Fitting a minibinder to a GGDEF domain-containing protein

The site on this GGDEF domain-containing protein from Eisenbergiella poses a problem of mixed chemistry. Aliphatic side chains and tyrosine rings lie among charged groups and backbone carbonyls, so a binder must cover nonpolar surface without leaving polar atoms stranded. The starting design is a helical minibinder of 70 residues. Every structure and outcome here is computed, and none has been measured.

Target sequence: MDYYSVERTACIPAAKASVRASEICILASIDELTGLYNRRYLGELLDKLCKGENAFAVFYMDLNHFKAVNDELGHAAGDAILKEASERMRSCAGGDNPTARIGGDEFVVVCPGSRLAEIKNMESRLREVIEKPFYVDGECRQLSLSIGIAVFPEDGKTYDSLMQKADHRMYQEKKKENQKKESRKK

Starting binder: SSAPMRTRSQRREFRRRVRELFREIAANPGPLTPAERRAMGREYLAILAKFGFSPSQRRSHLRRFLALIQ

Modelled complex:
Amino acid sequence: MDYYSVERTACIPAAKASVRASEICILASIDELTGLYNRRYLGELLDKLCKGENAFAVFYMDLNHFKAVNDELGHAAGDAILKEASERMRSCAGGDNPTARIGGDEFVVVCPGSRLAEIKNMESRLREVIEKPFYVDGECRQLSLSIGIAVFPEDGKTYDSLMQKADHRMYQEKKKENQKKESRKK
Amino acid sequence: SSAPMRTRSQRREFRRRVRELFREIAANPGPLTPAERRAMGREYLAILAKFGFSPSQRRSHLRRFLALIQ
């Protein structure tokens, strides 16, 4: 069927635009610092998963005490911490559980399934790997995670609702951690 | 210490290699055959491996790449 060969050839710009769009999507999906997925790709993934019927969990995480590393050791040391934390989270989560860095010191792991025992196991493992000491610029630094977990569909049926619920739960843990630190200084 | 693209130079080179691969795809005047698609996937895997992506990352990123170049 070559009746439209000239028209198909004349549509090369559309085919080239599709290839260029694919190139842009690939390069735009990766967090350049860590090699993890970024916020844009996470949104596409979760939008797709929310259209399905299978349960999954979102682990929204923040590195406690990360600002202090930047303030005391500089941004190069902070970047080294983010890279190491990312590797630990990726290794912990495994290849079937997408991991993303969505900004600054915030990370997300997406795990299929909603069984409580598996969720608690993953949460415990993520905390454990991050609580191992970090060695940067000849110094040892102790970090930890604040984690909020949301389960599709029980905690929300959309990307926005799931992320907001998980973020809120993570923030509540972060507030408790900051309150403990303030009390000890007094 | 297996984090990919640890330096700015490595990140720039990764982007350059990915752009080269897409130029190669764009040089084809029509749709890729199944064999060509598999070959492009193998090239992308080689790039990911060279720049330190873990096996699990490589599988995840390859799946997305293949979906985009259909």
């Amino acid at each position: 069927m070559d009746y439209y060969s000239v028209e198909r050839t004349a549509c090369i710009p559309a085919a080239k635009a599709s290839v260029r769009a694919s190139e842009i999507c690939i390069l735009a999906s990766i967090d350049e610092l860590t090699g993890l997925y970024n916020r844009r790709y996470l949104g596409e993934l979760l939008d797709k998963l929310c259209k399905g019927e299978n349960a999954f969990a979102v682990f929204y995480m923040d590195l406690n005490h990360f600002k202090a590393v930047n303030d005391e050791l500089g941004h190069a040391a902070g970047d080294a911490i983010l890279k190491e934390a990312s590797e630990r989270m990726r290794s912990c989560a495994g290849g079937d559980n997408p991991t993303a860095r969505i900004g600054g010191d915030e990370f997300v792991v997406v795990c299929p399934g909603s069984r409580l025992a598996e969720i608690k196991n993953m949460e415990s493992r993520l905390r454990e790997v991050i609580e191992k000491p970090f060695y940067v610029d000849g110094e040892c630094r102790q970090l930890s995670l604040s984690i909020g977990i949301a389960v599709f569909p029980e905690d929300g049926k959309t990307y926005d609702s799931l992320m907001q619920k998980a973020d809120h739960r993570m923030y509540q843990e972060k507030k408790k951690e900051n309150q403990k630190k303030e009390s000890r200084k007094k | 210490s297996s984090a990919p693209m640890r330096t700015r130079s490595q990140r720039r080179e990764f982007r350059r290699r990915v752009r080269e691969l897409f130029r190669e795809i764009a040089a084809n005047p029509g749709p890729l055959t199944p064999a060509e698609r598999r070959a492009m996937g193998r090239e992308y895997l080689a790039i990911l491996a060279k720049f330190g992506f873990s096996p699990s990352q490589r599988r995840s990123h390859l799946r997305r790449f293949l979906a985009l170049i259909q």

Each trial swaps one or more binder residues and is compared with the parent sequence, the best design so far. The residues being swapped always belong to the binder, and those they touch belong to the target.

The first trial changes phenylalanine 14 to tyrosine and tyrosine 44 to phenylalanine, at positions resting on Ile30 and Ile26 respectively. Predicted binding is weaker. The model cannot place this variant reliably, so the effect of either hydroxyl is unclear.

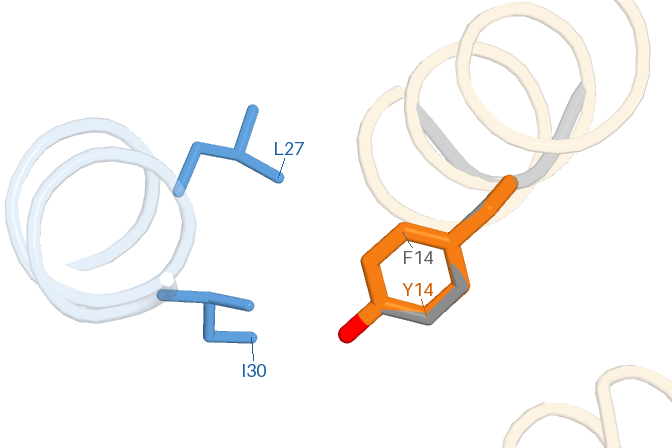
Phenylalanine 14 to tyrosine, overlaid on the parent's pose near Leu27 and Ile30, with the old side chain gray, the new one orange and target residues blue. Only one of the repeated predictions is pictured each time, with dashes for its possible hydrogen bonds; the text counts only contacts that most of the models share.

Phenylalanine 14 to leucine, alone, alters the same contact with Ile30. The swap is predicted to be harmful. No dependable pose emerges, but a smaller side chain may cover the isoleucine less well than a ring does.

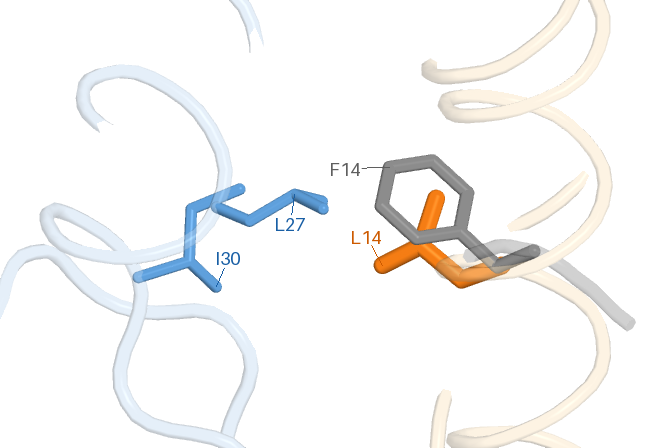
Phenylalanine 14 to leucine, beside the target's Leu27 and Ile30.

Next come histidine 61 to arginine and alanine 67 to asparagine. The histidine lies against Ile30 and Tyr37, while the alanine has no steady partner. By the model, this variant is less likely to bind. Its placement is uncertain, and neither swap can be singled out.

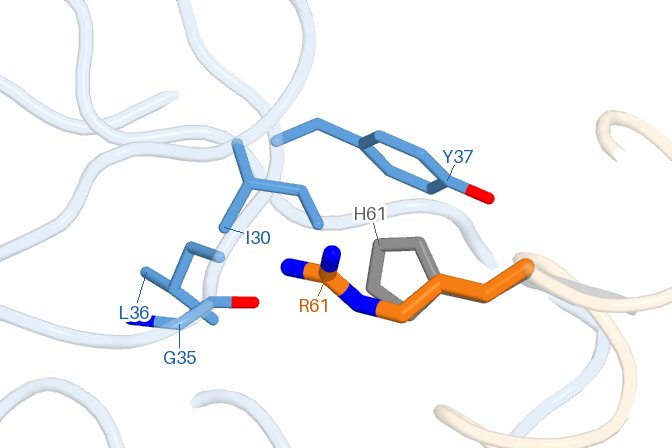
Histidine 61 to arginine, overlaid on the parent's pose near Ile30, Gly35 and Tyr37.

Phenylalanine 14 to tyrosine and histidine 61 to arginine are then combined with leucine 68 to valine. That leucine touches Cys25 and Ile26, and its backbone hydrogen-bonds to Ser22. The combination is predicted to bind more weakly, again without a pose firm enough to explain why.

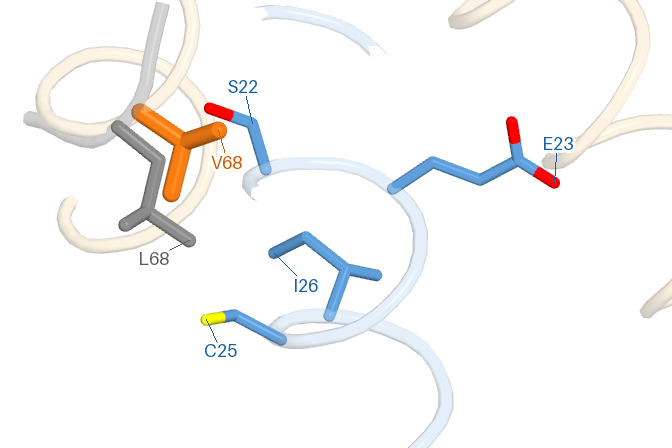
Leucine 68 to valine, overlaid on the parent's pose near Ser22, Cys25 and Ile26.

Serine 54 to alanine, at a loop position that grazes Arg90, is paired with alanine 67 to asparagine. Predicted binding is about the same, though the pose is unresolved. The starting design remains the parent sequence.

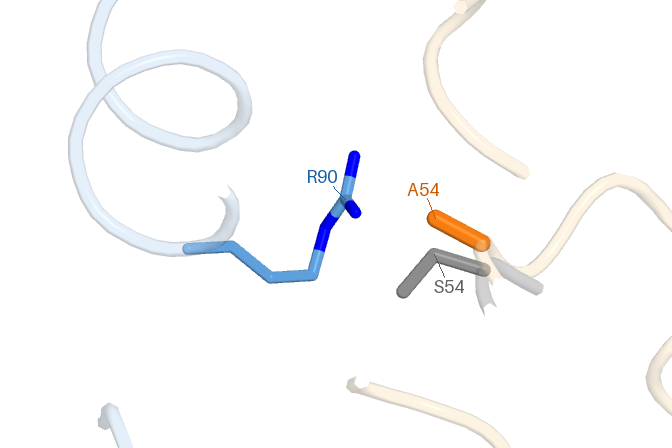
Serine 54 to alanine, beside the target's Arg90.

The next trial makes three swaps in the third helix: glutamine 57 to isoleucine, arginine 64 to histidine and leucine 68 to valine. The glutamine hydrogen-bonds to Arg90 and the Gly35 backbone. The arginine hydrogen-bonds to Ser29, leans on Tyr41 and forms a salt bridge with Glu44. This variant is predicted to bind more tightly and becomes the parent sequence. Ile57 now nestles against Gly35, Leu36 and Arg90, His64 against Ile26, Tyr37 and Tyr41, and Val68 against Ser22 and Ile26. Close packing plausibly repays the lost polar bonds, but the credit belongs to the group.

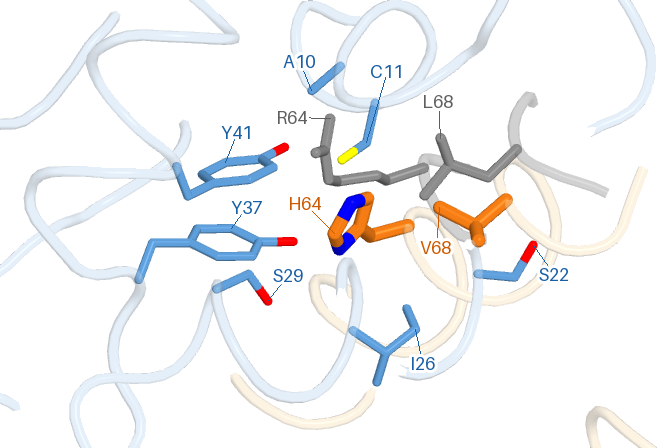
Arginine 64 to histidine and leucine 68 to valine, with the target's Ser22, Ile26, Tyr37 and Tyr41.

Serine 1 to asparagine, alanine 3 to glutamate and phenylalanine 22 to histidine follow. The serine is free, the alanine touches Lys83, and the phenylalanine spreads across Val19, Ser22, Glu23 and Ile26. Predicted binding is much weaker, with no trustworthy pose. A polar ring on that largely nonpolar patch is a likely cause, though it is not tested separately.

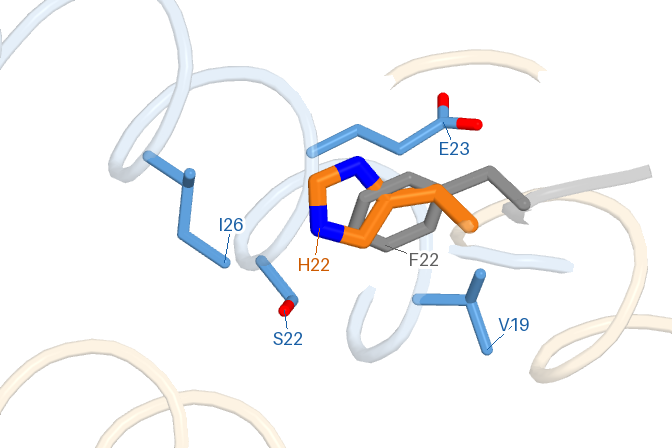
Phenylalanine 22 to histidine, among the target's Val19, Ser22, Glu23 and Ile26.

Histidine 61 to arginine now returns alone. In this parent sequence the histidine touches Ile30 and Tyr37 and hydrogen-bonds to the Gly35 backbone. The swap is predicted to be helpful and is kept. Arginine preserves those contacts, while the binder's Phe53, Ser54 and Ser56 gain contacts with Thr34, Glu87 and Ser91 respectively. The longer side chain may let this region seat better. The earlier trials with this arginine differed in both background and companion swaps.

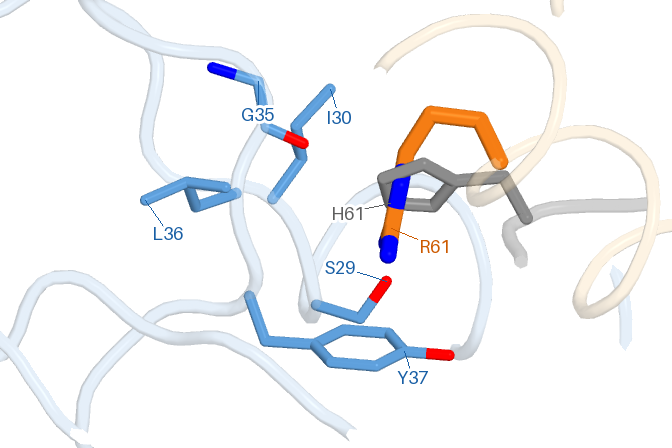
Histidine 61 to arginine, with the target's Ile30, Gly35 and Tyr37.

Proline 4 to serine is tried with serine 54 to alanine. The proline rests on Lys83, and serine 54 by now hydrogen-bonds to Glu87. The pair is more likely to bind, by the model, and both swaps carry forward. Ser4 only brushes Lys83, and Ala54 stays against Glu87 without the hydrogen bond. Nearby, the binder's Ser56 gains a backbone hydrogen bond to Glu87 and its Ile57 reaches Ser86, so a small resettling may account for the gain.

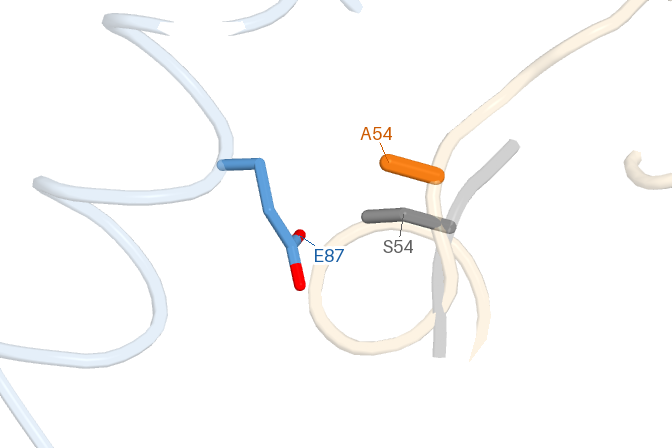
Serine 54 to alanine, beside the target's Glu87.

Phenylalanine 22 to tryptophan and phenylalanine 53 to methionine alter two separate patches, the first around Val19 and Ile26, the second along Glu32, Thr34 and Gly35. The variant is predicted to bind far more weakly and has no settled pose. Tryptophan may be too bulky, or methionine a poor substitute for a flat ring.

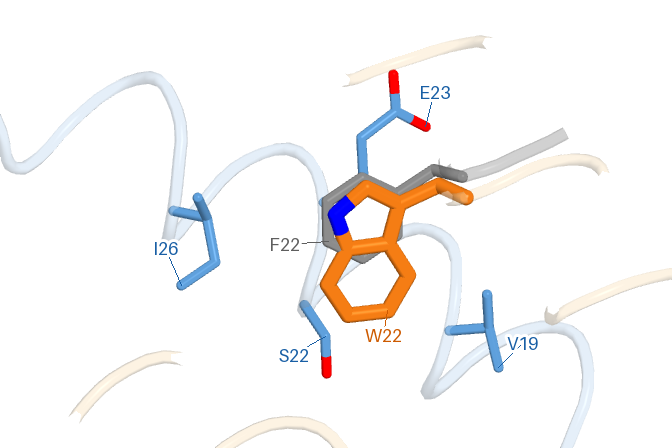
Phenylalanine 22 to tryptophan, among the target's Val19, Ser22, Glu23 and Ile26.

Arginine 15 to methionine changes a residue that lies along Leu27 and forms a salt bridge with Glu32. Predicted binding is much weaker. Methionine keeps the Leu27 contact but cannot pair with the glutamate, and the binder's Arg61 also loses its bond to Gly35. Because this swap stands alone, it is good evidence that the position needs its charged tip as well as a nonpolar stem.

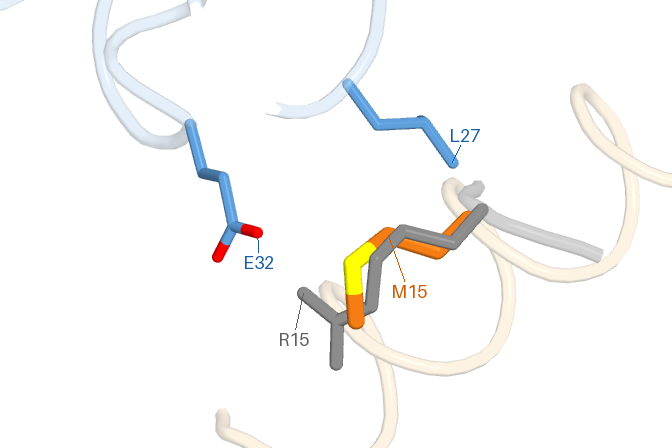
Arginine 15 to methionine, with the target's Leu27 and Glu32.

Phenylalanine 14 to tyrosine is next tested by itself, still facing Ile30. It is predicted to be harmless, but brings no gain and is not kept. The ring stays on Ile30, and the hydroxyl finds no evident partner.

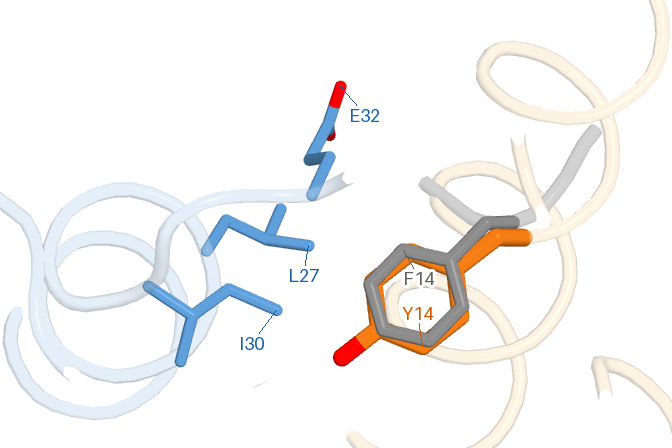
Phenylalanine 14 to tyrosine, with the target's Leu27, Ile30 and Glu32.

Arginine 6 to tyrosine accompanies isoleucine 57 to leucine. The arginine touches Asp79, and the isoleucine fits among Gly35, Leu36, Ser86 and Arg90. The model makes this variant far less likely to bind. Tyr6 moves to Lys83, Leu57 loses Leu36 and Ser86, and the binder's Phe53 leaves Glu32 and Thr34. Isoleucine's branching may fit this spot better, though losing a positive charge near Asp79 could matter too.

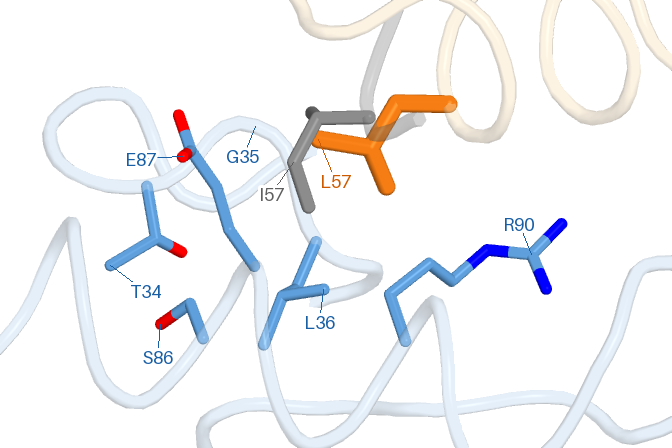
Isoleucine 57 to leucine, with the target's Gly35, Leu36, Ser86 and Arg90.

Another trial combines valine 18 to alanine, phenylalanine 53 to leucine and arginine 61 to isoleucine. The valine touches Leu27, the phenylalanine covers the loop around Thr34, and the arginine engages Gly35 and Tyr37. Predicted binding falls sharply, and no reliable pose remains. Each side chain shrinks, and isoleucine cannot donate arginine's hydrogen bond, so several losses may add up.

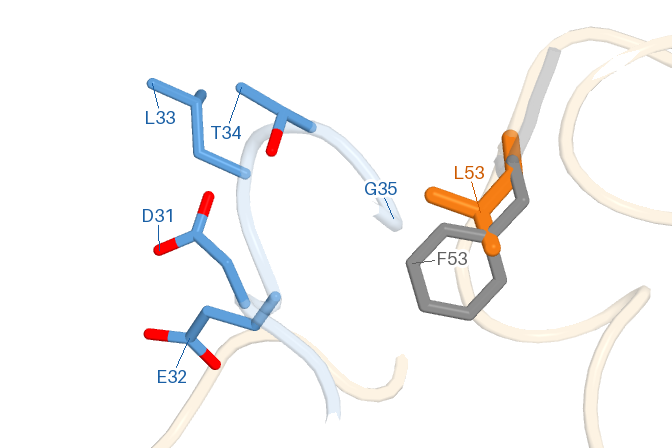
Phenylalanine 53 to leucine, beside the target loop from Asp31 to Gly35.

Phenylalanine 14 to tyrosine and tyrosine 44 to phenylalanine, over Ile30 and Ile26, are now repeated on the current parent sequence. This time predicted binding is stronger, and both are kept. Each ring retains its partner. Since Tyr14 alone made no difference, the gain probably depends on Phe44, whose plain ring may suit Ile26 in this background. The contacts do not explain why the same pair fared worse in the starting design.

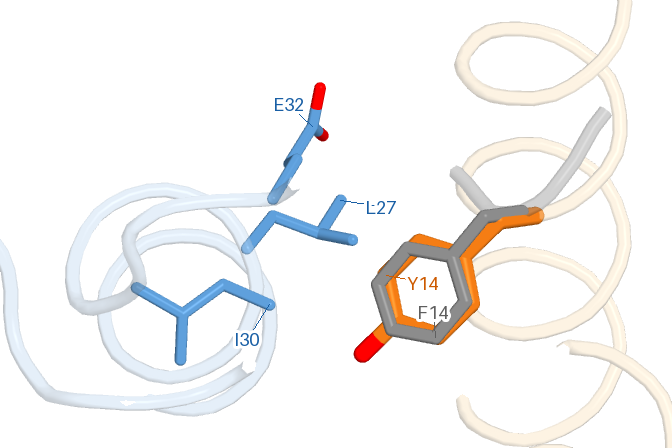
Phenylalanine 14 to tyrosine, near the target's Leu27, Ile30 and Glu32.

Serine 9 to alanine changes a first-helix position with no lasting target contact. Predicted binding is essentially unchanged, and the parent sequence stands. The alanine likewise stays clear of the target.

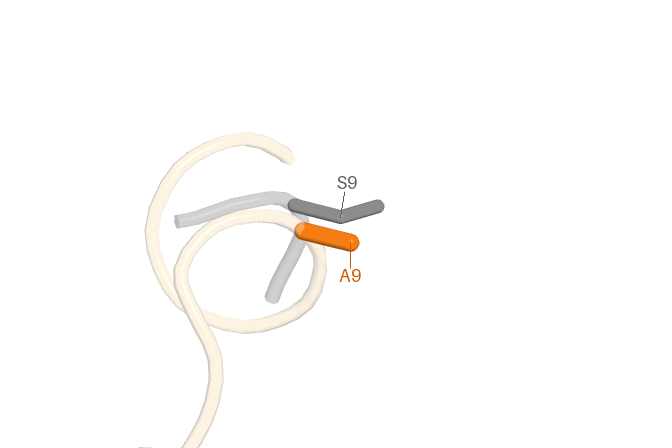
Serine 9 to alanine, with no target residue close enough to draw.

Phenylalanine 53 to histidine comes with serine 56 to arginine. The ring lies on Thr34 and Gly35, and the serine hydrogen-bonds to Glu87 and touches Ser91. Together the swaps are predicted to be very harmful. The variant cannot be placed with confidence, so a more polar ring and crowding by arginine both remain possible causes.

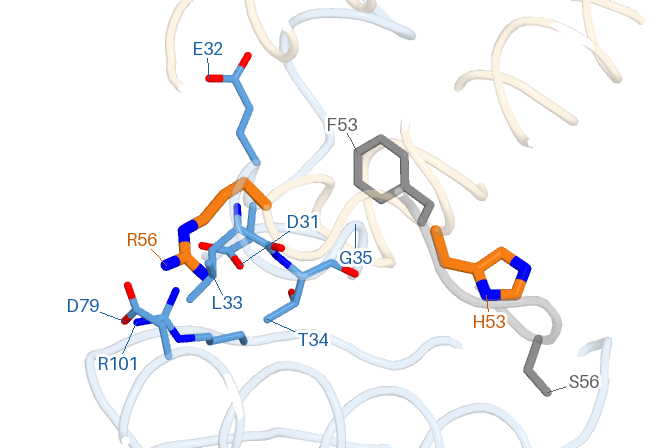
Phenylalanine 53 to histidine and serine 56 to arginine, overlaid on the parent's pose, with the target's Asp31 to Gly35, Asp79 and Arg101.

Arginine 63 to lysine is paired with histidine 64 to phenylalanine. The arginine hydrogen-bonds to the Gly95 backbone, while the histidine touches Ile26, Tyr37 and Tyr41 and hydrogen-bonds to the last of these. Predicted binding holds about level, and neither swap is adopted. Lys63 forms a salt bridge with Asp96, and Phe64 extends its packing to Cys25 and Ser29 but gives up the hydrogen bond. Gains and losses appear to cancel.

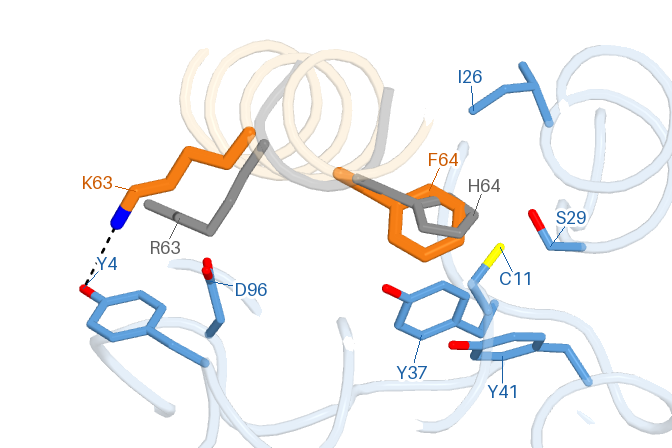
Histidine 64 to phenylalanine and arginine 63 to lysine, with the target's Ile26, Tyr37, Tyr41 and Asp96.

The best design overall carries Ser4, Tyr14, Phe44, Ala54, Ile57, Arg61, His64 and Val68. It is far more likely to bind than the starting design, by the model, and its interface is predicted with confidence.

Final binder: SSASMRTRSQRREYRRRVRELFREIAANPGPLTPAERRAMGREFLAILAKFGFAPSIRRSRLRHFLAVIQ

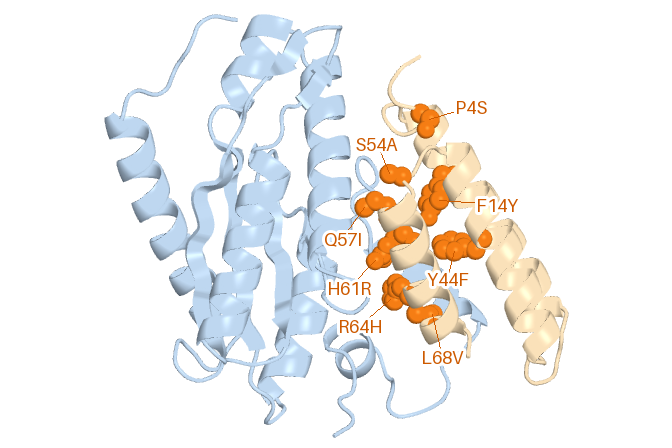
The final complex, with the target pale blue, the binder pale orange and side chains that differ from the start as orange spheres.

The predictions favor nonpolar cover over the target's Val19, Ile26, Leu27 and Ile30, supplied by the binder's Phe22, Phe44, Val18 and a phenylalanine or tyrosine at 14. They favor Arg15 to pair with the target's Glu32, and Arg61 to reach its Gly35 backbone and Tyr37. With less certainty, since these swaps came in groups, they favor the binder's Phe53 on Thr34 and Gly35, Ile57 beside Leu36, small residues at 54 and 56 facing Glu87, and a ring at 64 against the target's tyrosines. They argue against removing the charge at 15, and every variant that replaces Phe22 or Phe53 is predicted to bind far more weakly, though always alongside other swaps. A swap that is predicted to be harmful in one parent sequence may still deserve a trial in another.